# Designing a nanobody against an IPExxxVDY family protein

Target, a Bacteroidota IPExxxVDY family protein (possibly one domain of it): MSREKKITRHTIGTGEPQPFFFLGVVSAEPDYRLSVMINRHLGTDLRKCNEDITVAGPAGTQQFSRFSPENRAFSLVSNRSGVNVLLRKLKNIDYLLVPGGVQGKKEAEELAASLRLIPEITAVFIFDSRHNCDQNLSLLAL

Starting nanobody: QVQLVETGGGLVQPGGSLRLSCTASGFTVIDYIMTWYRQAPGKQRELVAVIAPFSDDTNYTDSVRGRFTISRDNTKNMVYLQMNSLKPEDTAVYYCNVHKSDSWGQGTQVTVSS

Numbering is sequential along each chain, rather than by an antibody scheme. All structures and binding outcomes here are computed, not measured.

The site centres on a target strand running through Ala123, Val124, Phe125, Ile126 and Phe127. The nanobody's CDR2 lies along it and reaches the target's helical Arg116. CDR1 meets the target loop at Lys91, Asn92 and Ile93, while CDR3 faces the target's Val26, Arg80 and Asp94. Each step mutates the best design so far.

## Step 1: V50A + S55M

In CDR2, Val50 packs against target Phe125, and Ser55 grazes target Ile126 and Phe127. Placed in the starting design, the pair shifts predicted binding sharply for the worse and is dropped. No reliable pose emerges. Alanine may cover Phe125 too thinly, or methionine may crowd the strand.

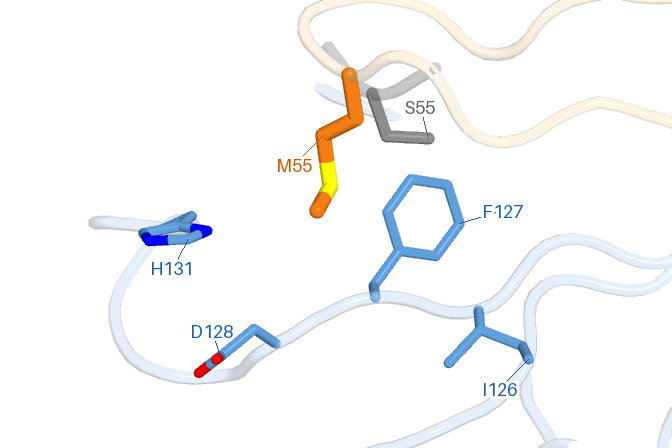
S55M near target Ile126 and Phe127, with the old side chain gray, the new one orange and target residues blue. Throughout, dashed lines are the polar contacts of just the one model drawn; only those that persist from model to model count as bonds in the text.

## Step 2: F54L + D102S

Phe54 in CDR2 rests on target Lys89, while Asp102 in CDR3 has no lasting target contact. The variant's modelled grip tightens, and both mutations are kept. Leu54 touches target Lys89 and Leu90, and binder Ile33 gains a backbone hydrogen bond to target Asn92. Leucine may fit this loop more closely. Ser102 makes no steady contact either, but losing the charge could still contribute.

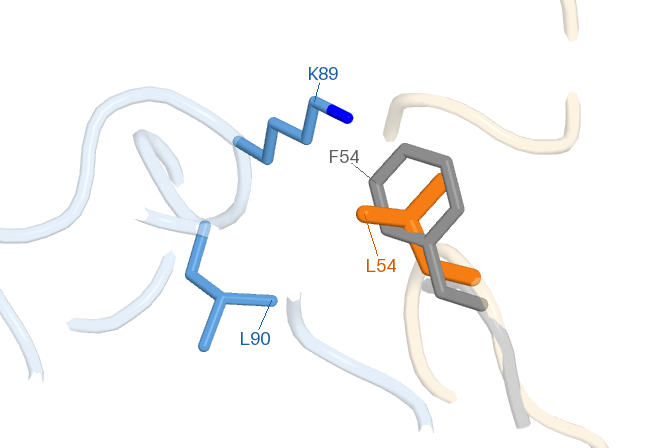
F54L with target Lys89 and Leu90.

## Step 3: D31Y + H99T

Asp31 in CDR1 brushes target Lys91 and Asn92, and His99 in CDR3 leans on target Val26. The mutations greatly weaken predicted binding and are discarded. The complex cannot be placed with confidence. Threonine may be too short to cover Val26, or tyrosine may remove a useful negative charge near the target's lysines.

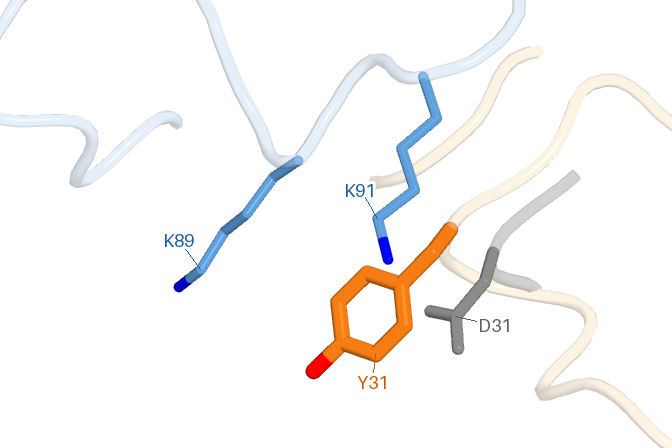
D31Y with target Lys89 and Lys91.

## Step 4: L54F + N59Y

Leu54 contacts target Lys89 and Leu90. Asn59, also in CDR2, packs on target Arg116 and Ala123 and hydrogen-bonds to Arg116 and the Val124 backbone. By the prediction, this pair probably impairs binding severely, so it is not kept. There is no dependable pose. The starting design accommodates Phe54, which casts more suspicion on replacing the small amide at 59.

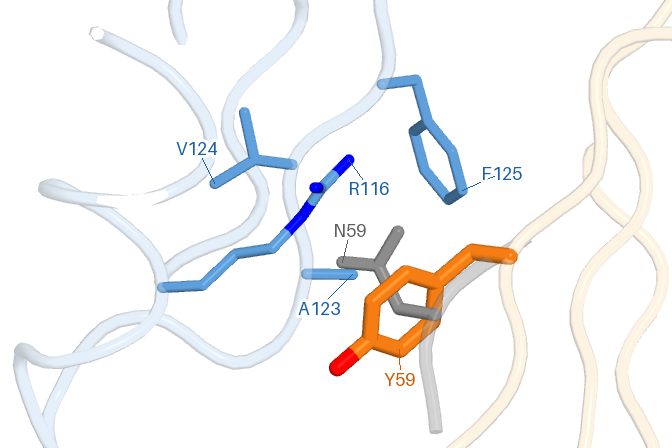
N59Y with target Arg116, Ala123, Val124 and Phe125.

## Step 5: K100R

Lys100 in CDR3 forms a salt bridge with target Asp94. The binder bearing K100R is predicted to stick better than the best design so far, and replaces it. Arg100 retains the bridge and adds a hydrogen bond to the target's Ser27 backbone, despite lying near the like-charged target Arg80. Its broad guanidinium group likely helps by reaching several acceptors at once.

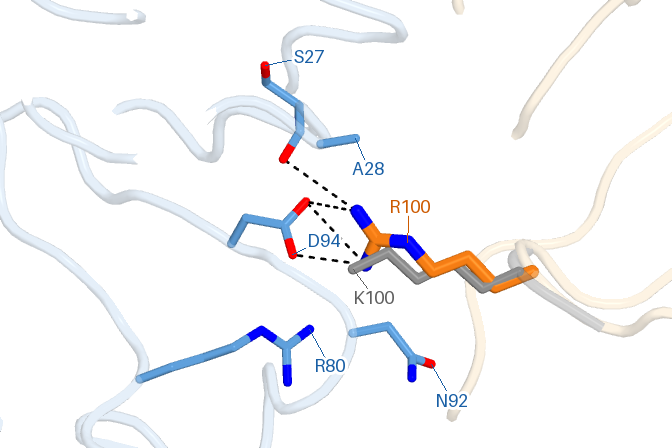
K100R with target Ser27, Arg80 and Asp94.

## Step 6: V50R + N59S

Val50 sits on target Phe125, and Asn59 links target Arg116 to the Val124 backbone. Together the mutations move computed binding far in the unfavorable direction and are rejected. No convincing pose remains. Arginine brings charge into a hydrophobic contact, and serine may be too short to make asparagine's bonds; either could be responsible.

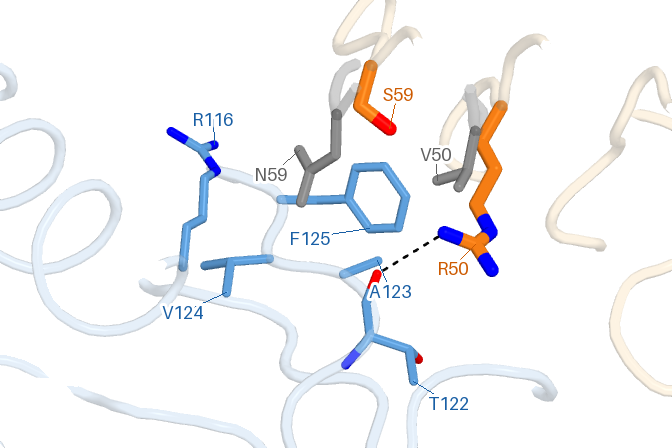
V50R + N59S with target Arg116, Val124 and Phe125.

## Step 7: Y32W + H99F

Tyr32 in CDR1 lies against target Lys91, and His99 against target Val26. The predicted grip of this variant tightens, and both mutations carry forward. Trp32 spans target Lys91 and Asn92, and Phe99 covers target Val26 and Thr122, although Arg100 loses its bond to target Ser27. The larger, more hydrophobic rings plausibly bury more surface, but their contributions cannot be separated.

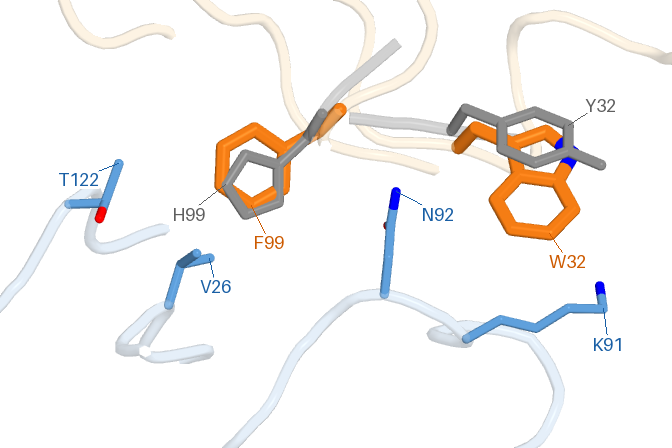
Y32W + H99F with target Val26, Lys91, Asn92 and Thr122.

## Step 8: A52F + F99T

Ala52 in CDR2 tucks against target Phe125 and Phe127, while Phe99 touches target Val26 and Thr122. The pair weakens modelled binding drastically and is set aside. The binder's placement becomes uncertain. A ring may not fit where alanine's methyl does, and threonine at 99, also present in step 3, may leave Val26 exposed.

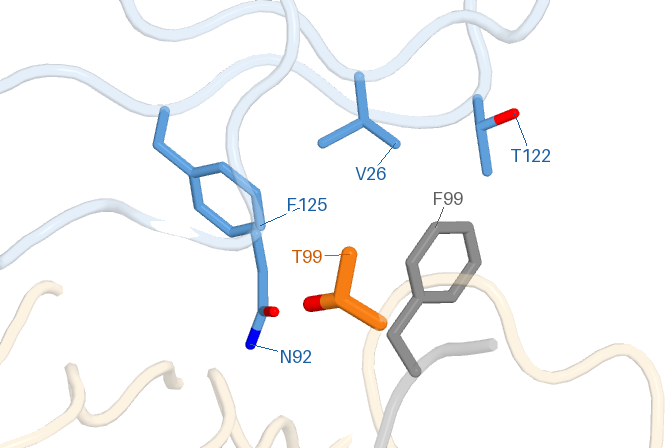
F99T with target Val26 and Thr122.

## Step 9: D57M

Asp57 in CDR2 forms a salt bridge with target Arg116, packs on target Phe125 and hydrogen-bonds to the target's Ile126 backbone. D57M is expected to impair binding badly, so aspartate stays. This mutation alone is enough to lose a credible pose. Methionine offers neither negative charge nor a good hydrogen-bond acceptor, and its hydrophobicity apparently cannot compensate.

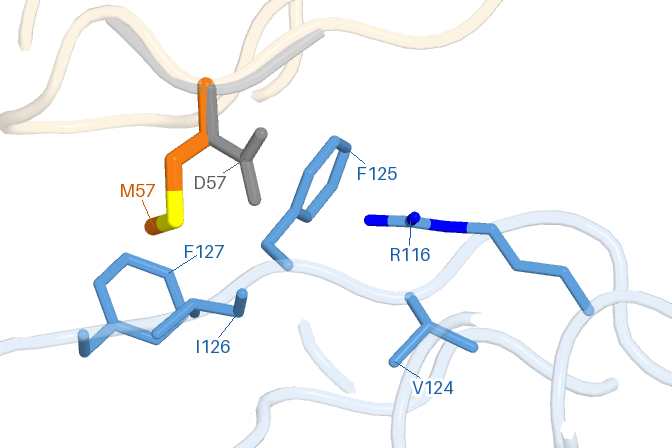
D57M, overlaid on the earlier design's pose, with target Arg116, Phe125 and Ile126.

## Step 10: P53I + S55V

Pro53 in CDR2 nestles among target Leu90, Ile93 and Phe127, and Ser55 skims target Ile126 and Phe127. In the model, the binder bearing both mutations sticks far worse than the best design so far, and neither is retained. No pose is trustworthy. Removing proline and introducing two β-branched residues may distort the CDR2 turn.

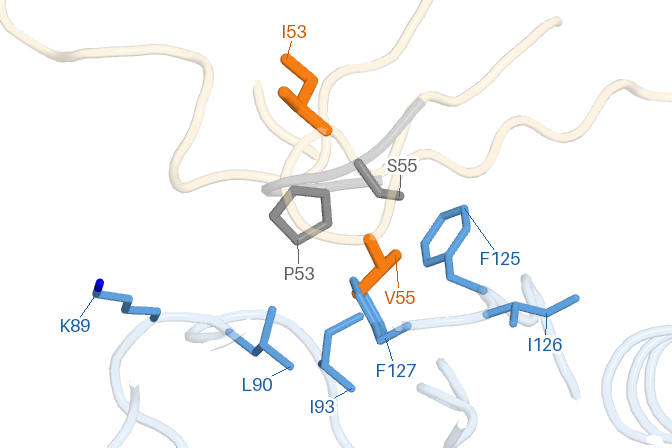
P53I + S55V, overlaid on the earlier design's pose, with target Leu90, Ile93, Ile126 and Phe127.

## Step 11: D31L + N59W

Asp31 now just reaches target Lys89, while Asn59 bonds to target Arg116 and Val124. These mutations shift predicted binding steeply downward and are dropped. The variant finds no reliable position on the target. Tryptophan likely cannot reproduce asparagine's compact bonding, though losing the charge at 31 may also matter.

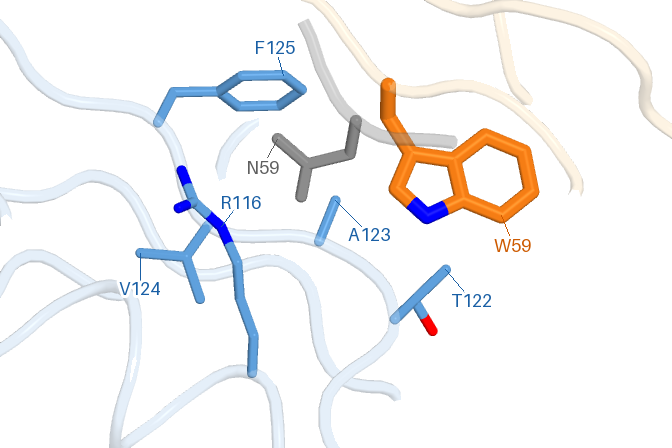
N59W with target Arg116, Ala123 and Val124.

## Step 12: N59H

Asn59 makes two hydrogen bonds here and packs against target Arg116 and Ala123. The computed grip of the N59H variant loosens greatly, so asparagine remains. His59 only grazes Arg116, and both bonds are gone. Since even a polar replacement does this alone, the amide's particular geometry seems necessary, consistent with the tyrosine, serine and tryptophan variants.

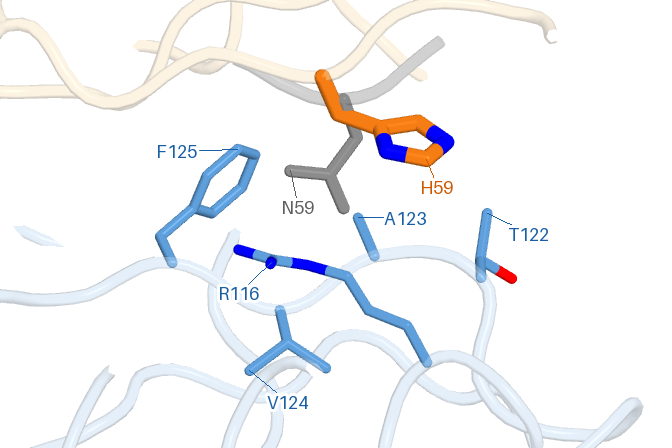
N59H with target Arg116, Ala123 and Val124.

## Step 13: S55W + R100V

Ser55 lightly touches target Ile126 and Phe127, and Arg100 pairs with target Asp94 near target Arg80. The combination weakens predicted binding by a wide margin and is discarded. It yields no dependable pose. Valine removes any repulsion from Arg80 but also forfeits the salt bridge, and tryptophan may be too bulky for the turn.

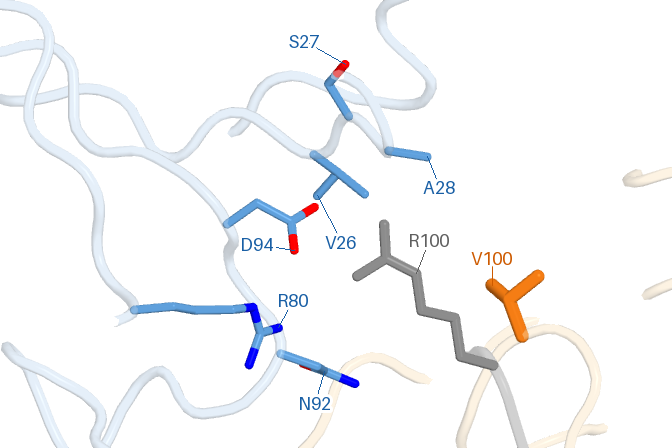
R100V, overlaid on the earlier design's pose, with target Arg80 and Asp94.

## Step 14: I51D + R100W

Ile51 in CDR2 has marginal contact with target Phe125, and Arg100 bridges to target Asp94. The modelling suggests that this pair probably impairs binding heavily, and it is not adopted. The pose is unresolved. Tryptophan cannot form the bridge, and because Ile51 typically faces into a nanobody's fold, aspartate there may destabilize CDR2.

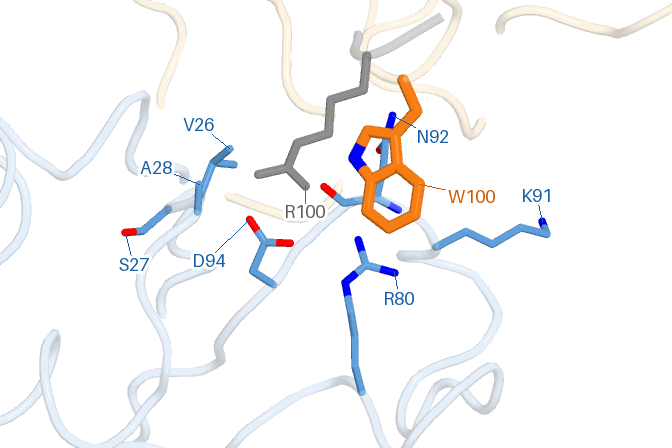
R100W, overlaid on the earlier design's pose, with target Arg80 and Asp94.

## Step 15: V50M

Val50 packs against target Phe125. The binder bearing V50M is predicted to stick about as well as the best design so far, which keeps its valine. Met50 contacts target Thr122 and Ala123 instead, apparently trading one patch of packing for a comparable one.

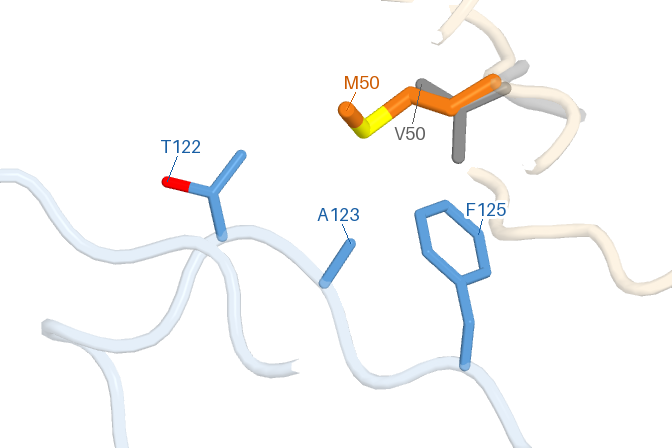
V50M with target Thr122, Ala123 and Phe125.

## The resulting design

The best design overall comes from step 7 and carries Y32W + F54L + H99F + K100R + D102S. It has a confidently modelled interface and is predicted to bind far better than the starting nanobody.

Final sequence: QVQLVETGGGLVQPGGSLRLSCTASGFTVIDWIMTWYRQAPGKQRELVAVIAPLSDDTNYTDSVRGRFTISRDNTKNMVYLQMNSLKPEDTAVYYCNVFRSSSWGQGTQVTVSS

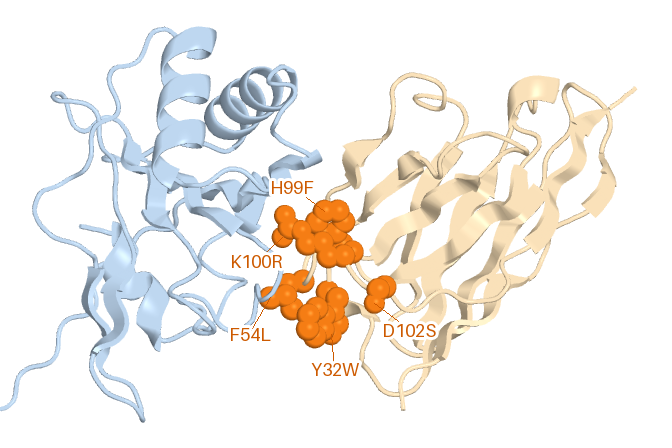
The whole final complex, with the target pale blue, the binder pale orange and side chains that differ from the start as orange spheres.

## What this target wants from a binder

The predictions favor precise polar anchors in CDR2: Asp57 for target Arg116 and the Ile126 backbone, and Asn59 for target Arg116 and the Val124 backbone. In CDR3, they favor a positive residue at 100 facing target Asp94, with arginine ahead of lysine. Each preference is supported by a single mutation.

Around these anchors, the favored designs place compact hydrophobic residues (Ile33, Val50, Ala52 and Pro53) against the target's Ile93, Phe125 and Phe127, with methionine also tolerated at 50. Further out, they use Leu54 on target Lys89 and Leu90, Trp32 on target Lys91 and Asn92, and Phe99 on target Val26 and Thr122, although each arrived with a second mutation.

The predictions argue most clearly against replacing Asp57 or Asn59. Paired mutations also suggest avoiding an uncharged residue at 100, threonine at 99, charge at 50 or 51, larger side chains at 52, 53 or 55, and hydrophobic replacements for Asp31.